Nanobody substitutions against a DUF4440 domain-containing protein

The target is a DUF4440 domain-containing protein from Actinomycetes: MRELAERPENVPAVFAERFNAGDAAALAEIYEDGAVFVPEPGAPVTGAALHEANARFLGLGLPITVRPRHVYTAGDVALLVVDWAIEDAGITGTATDVARRGPDGRWRYVIDSPFGGKPVEPQAARA

The starting nanobody, numbered sequentially along the chain, is: QVQLVESGGALVQPGGSLRLSCAASGRPIRIIRVRWYRQAPGKEREWVAYINFLTPSILYEDSVKGRFTISRDDARNTVYLQMNSLKPEDTAVYYCAAKIVVDKKAGDYWGQGTQVTVSS

All structures described here, and any gains, losses or neutral effects, are computational estimates rather than measurements.

The first mutant is K105Y, in the binder's CDR3, where the lysine only grazes target D88. Against the starting design, which serves as the baseline, the predicted affinity flag reads down. The mutant has no reliable placement on the target, so there are no new contacts to read, and such a faint original contact does not explain the loss. K105 stays.

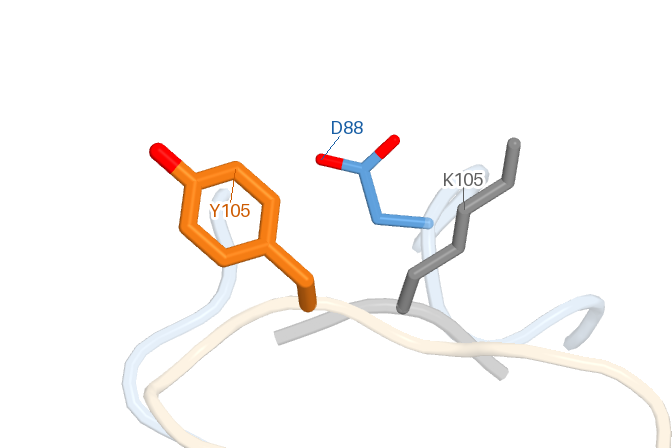
K105Y beside target D88, with the old side chain in gray, the new one in orange and the target in blue. The close-ups each come from a single predicted structure, whose polar contacts are dashed; the text counts only contacts that most of the models share.

K104Y changes the neighboring CDR3 lysine, which hydrogen bonds to the backbone of target G61 and rests against target L62. The computed verdict on this change is destabilizing for binding. Again the model settles on no dependable bound arrangement. A flexible lysine may be able to lie along the leucine and reach the loop backbone with its amine in a way that a rigid ring cannot. The baseline is unchanged.

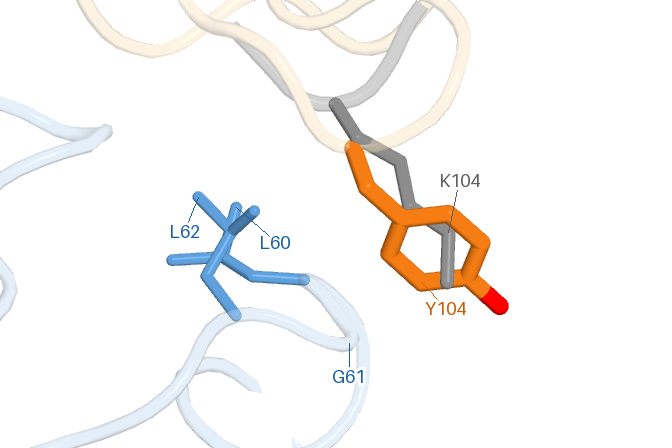
K104Y with target L60, G61 and L62.

In CDR1, binder I32 lies against target A89 and I91. Consider I32D, which is predicted to worsen binding greatly. No trustworthy pose emerges for the aspartate mutant. The likely problem is that these nonpolar target side chains lose a hydrophobic partner and offer nothing to compensate a carboxylate for shedding its water. I32 is kept.

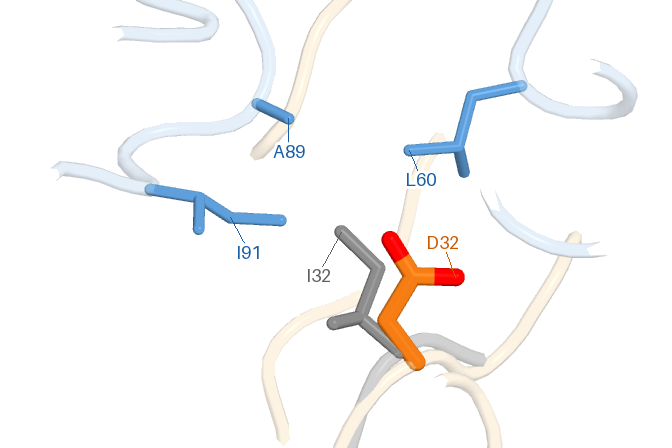
I32D, laid onto the earlier design's pose, with target L60, A89 and I91.

R30I replaces a CDR1 arginine that hydrogen bonds to the backbone of target G59 and leans on both G59 and L60. When R30I goes into the binder, predicted affinity for the target rises. The isoleucine gives up the hydrogen bond and only brushes target L60, so the contacts alone do not account for the gain. Possibly a compact nonpolar residue is easier to accommodate beside that leucine than a long, charged one. R30I becomes the baseline.

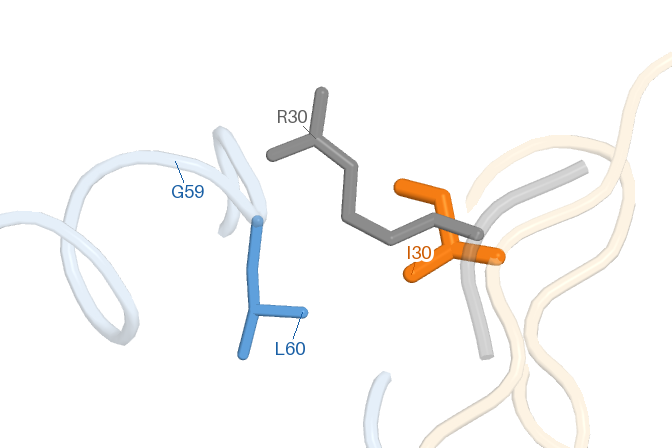
R30I next to target G59 and L60.

P56L alters a CDR2 proline that sits against R56 in a target helix. The predicted binding outcome, with the baseline as the point of comparison, is a gain. Leucine keeps the contact with target R56. Next door, binder T55 goes from simply touching target E40 to hydrogen bonding with it, while binder V101 loses contact with target A89. Removing the proline's backbone constraint may let CDR2 settle into a better position for that bond. The baseline is now R30I+P56L.

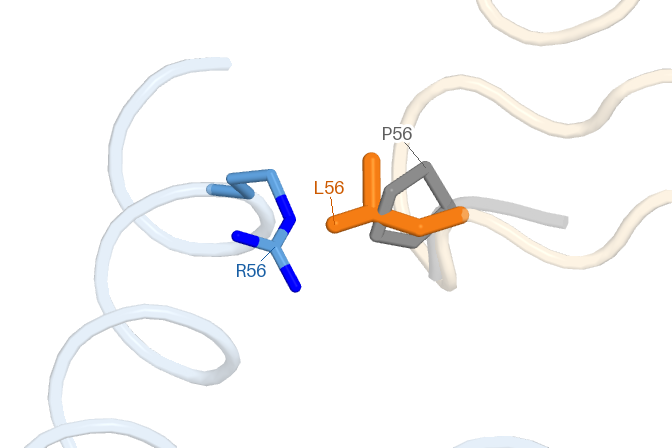
Binder substitution P56L with target R56.

F53N, also in CDR2, replaces a phenylalanine that has only marginal contact with target R56. For this mutant, predicted affinity is flagged as down. The asparagine is just as peripheral, but binder L54 no longer rests on target R56. Added contacts of binder T55 with target E40 and binder V101 with target A89 apparently do not compensate. The ring may matter more for shaping CDR2 than for touching the target. F53 remains.

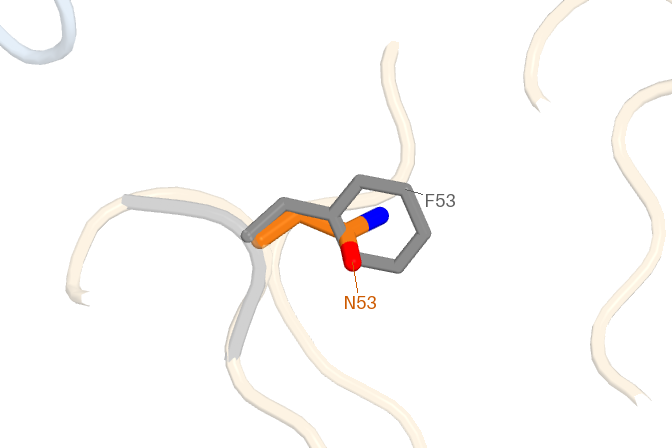
F53N, with no target residue near enough to be drawn.

A106G removes the methyl group from a CDR3 alanine that touches target A89 and shares a backbone-to-backbone hydrogen bond with target D88. The modelled verdict is roughly neutral for binding. Glycine keeps the hydrogen bond and loses the contact with A89, which binder V101 now picks up. The methyl therefore seems dispensable while the backbone pairing holds. With no clear gain, the baseline keeps A106.

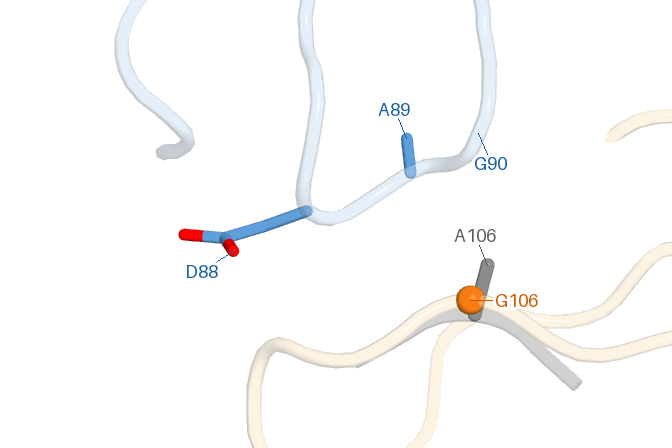
A106G alongside target D88, A89 and G90.

Back in CDR2, binder T55 sits against target P39 and hydrogen bonds to target E40. Consider T55N, which is expected to make binding much worse. Asparagine still meets P39 and also reaches target F115, but the bond to E40 is gone. Being polar is evidently not enough here: the short, branched threonine probably holds its hydroxyl at a distance and angle that the longer amide cannot reproduce. The substitution is dropped.

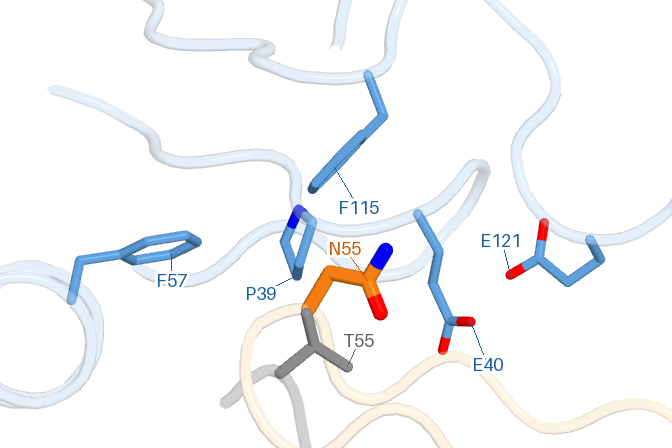
T55N among target P39, E40, F57, F115 and E121.

A106L returns to the CDR3 alanine that contacts target A89 and pairs with the backbone of target D88. With leucine in this position, predicted affinity for the target falls sharply. The A89 contact survives, but the backbone hydrogen bond does not. Farther away, binder Y37 gains packing and a hydrogen bond to the backbone of target A127, binder L54 reaches target I91, and binder W47 leaves target A124. Since glycine is tolerated, the likely cause is excess bulk that pushes the backbones apart and shifts the nanobody. Alanine stays.

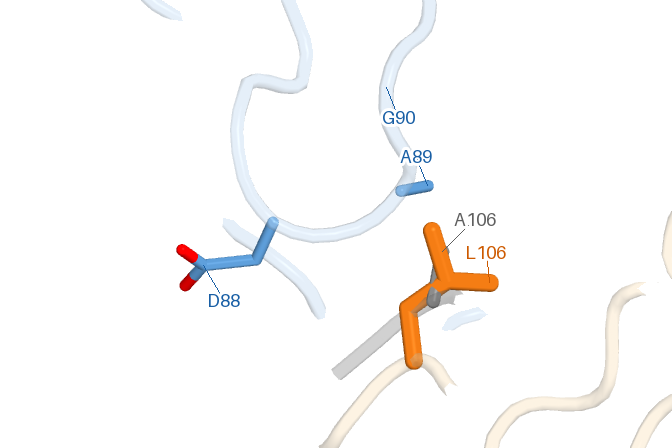
A106L with target D88, A89 and G90.

I29F enlarges a CDR1 residue that has no persistent contact with the target. Compared with the baseline, the computed binding outcome is a gain. Phenylalanine makes no lasting target contact either, and the one addition lies elsewhere, between binder Y50 and target A127. The ring may influence how CDR1 folds or how the nanobody sits, but the contacts give no direct explanation. The baseline becomes I29F+R30I+P56L.

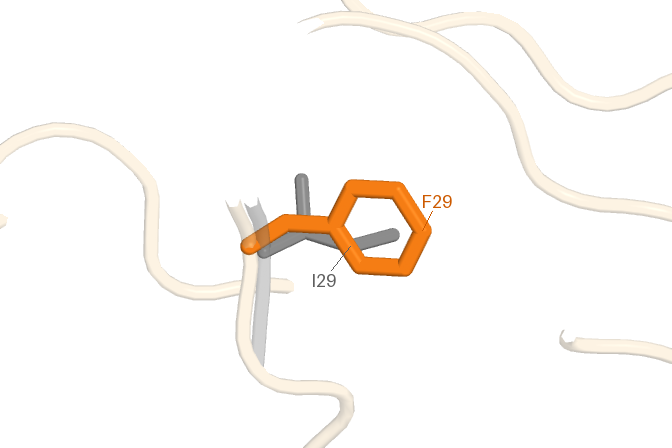
I29F, with no target residue within drawing range.

L54T changes a CDR2 leucine that nestles against R56, F57 and L60 of the target helix and hydrogen bonds to R56 through its own backbone. The predicted affinity flag is down, by a wide margin. The mutant cannot be placed on the target with any certainty. Threonine is shorter and more polar, and probably cannot cover the hydrophobic patch that leucine spans. L54 is retained.

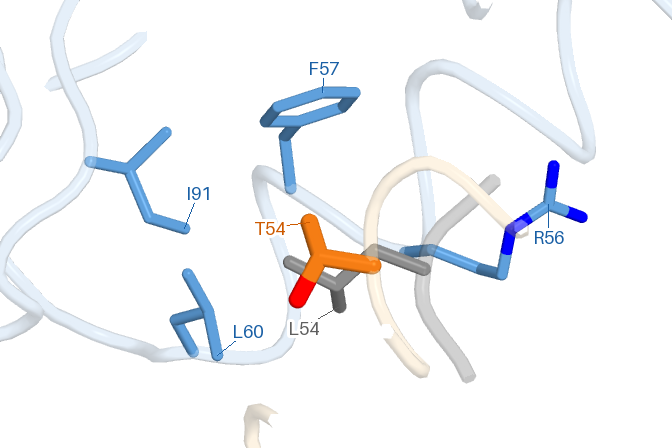
L54T with target R56, F57, L60 and I91.

I32P revisits the CDR1 isoleucine, which in this baseline touches target L60, A89 and I91. The predicted verdict is strongly destabilizing for binding. Proline holds no consistent contact with the target. The hydrogen bonds from binder T55 to target E40 and from binder K99 to the backbone of target G90 disappear, as does the contact of binder Y50 with target A127. In exchange, binder T55 meets target F57 and binder V101 meets target A89. Together with I32D, this suggests that the site needs a projecting hydrophobic side chain, and proline may also distort the loop. The baseline stands.

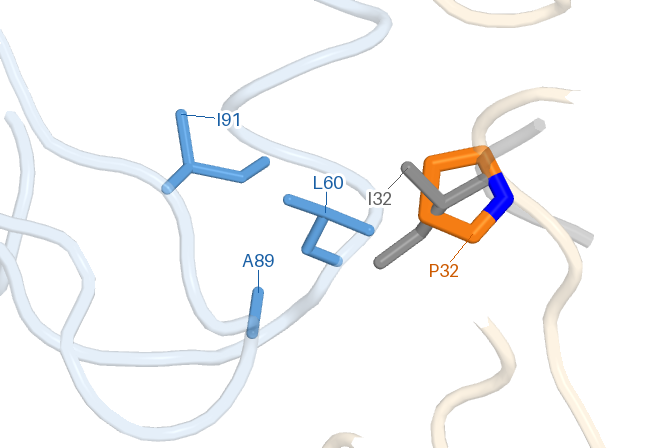
I32P with target L60, A89 and I91.

Binder F53 in CDR2 still only skims target R56. Consider F53W, which the calculations expect to weaken binding. Tryptophan makes the same glancing contact and nothing else changes at the interface, leaving the loss unexplained by contacts. An aromatic ring alone does not seem sufficient, and its size may matter. Phenylalanine is kept.

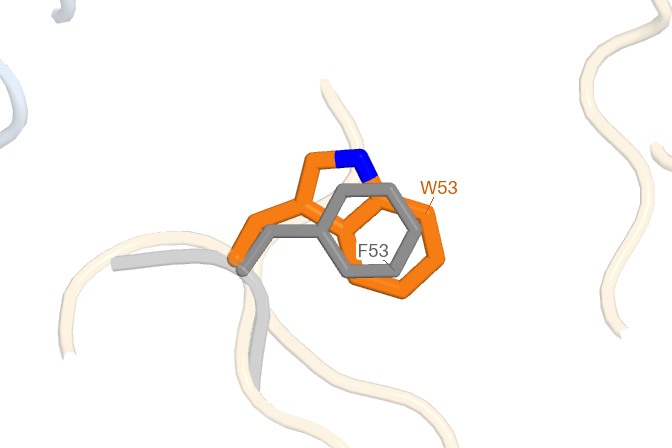
F53W, with no target residue close enough to show.

F53Q replaces the same phenylalanine, on the fringe of target R56, with a flexible amide. When glutamine goes into the binder here, modelled affinity falls steeply. It too scarcely reaches R56, and binder Y50 loses its contact with target A127, a small change for so large an effect. All three replacements are consistent with phenylalanine supporting CDR2 through its particular size and nonpolar shape, though this remains an inference. F53Q is not carried forward.

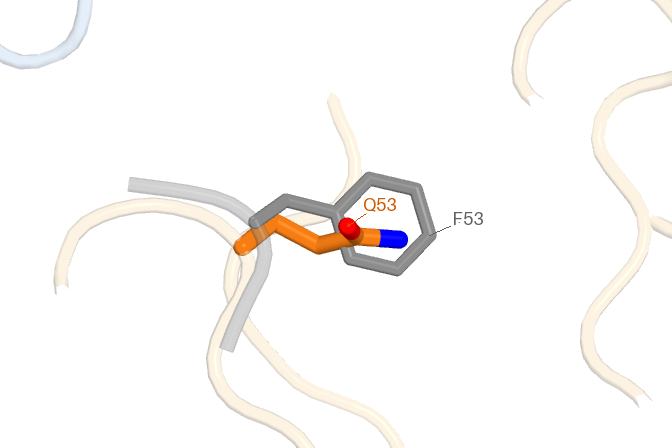
F53Q, with no target residue near enough to appear.

I30E puts a negative charge at the CDR1 position where isoleucine now rests against target L60. Relative to the baseline, the predicted binding outcome is a large loss. Glutamate keeps only a trace of the L60 contact, and binder Y50 again comes away from target A127. Isoleucine outranks both arginine and glutamate, which suggests that this spot prefers a nonpolar side chain to a charge of either sign. I30 stays.

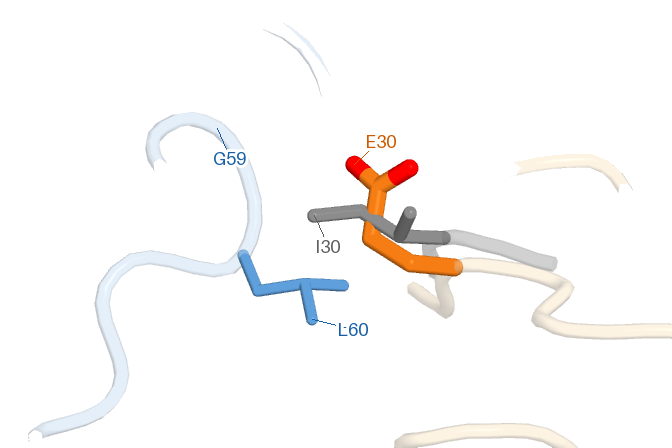
I30E next to target G59 and L60.

The best design overall is I29F+R30I+P56L. It is predicted to bind far better than the start, with moderate confidence in the modelled interface. Its sequence is: QVQLVESGGALVQPGGSLRLSCAASGRPFIIIRVRWYRQAPGKEREWVAYINFLTLSILYEDSVKGRFTISRDDARNTVYLQMNSLKPEDTAVYYCAAKIVVDKKAGDYWGQGTQVTVSS

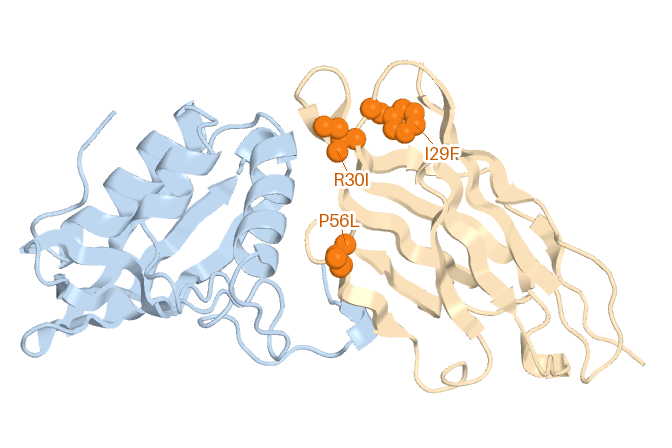
The whole final complex, with the target in pale blue, the binder in pale orange and the side chains of I29F, R30I and P56L as orange spheres.

The predictions favor a binder that covers the target's nonpolar patches with aliphatic side chains: L54 against target R56, F57 and L60, I32 against target L60, A89 and I91, and I30 beside target L60. Binder V101 and K104 add contacts with target L62, and binder W47 and Y50 meet the target's C-terminal end. The favored polar contacts appear to depend on close fit. These include threonine at binder position 55 bonding to target E40, binder K99 reaching the backbone of target A89 and G90, and a small residue at binder position 106, alanine or glycine, pairing with the backbone of target D88.

Around that core, the predictions prefer leucine to proline at binder position 56, and phenylalanine at binder positions 29 and 53 despite little or no target contact. They disfavor charge at binder position 30, aspartate or proline at 32, threonine at 54, asparagine at 55, tyrosine in place of lysine at 104 or 105, and the bulk of leucine at 106.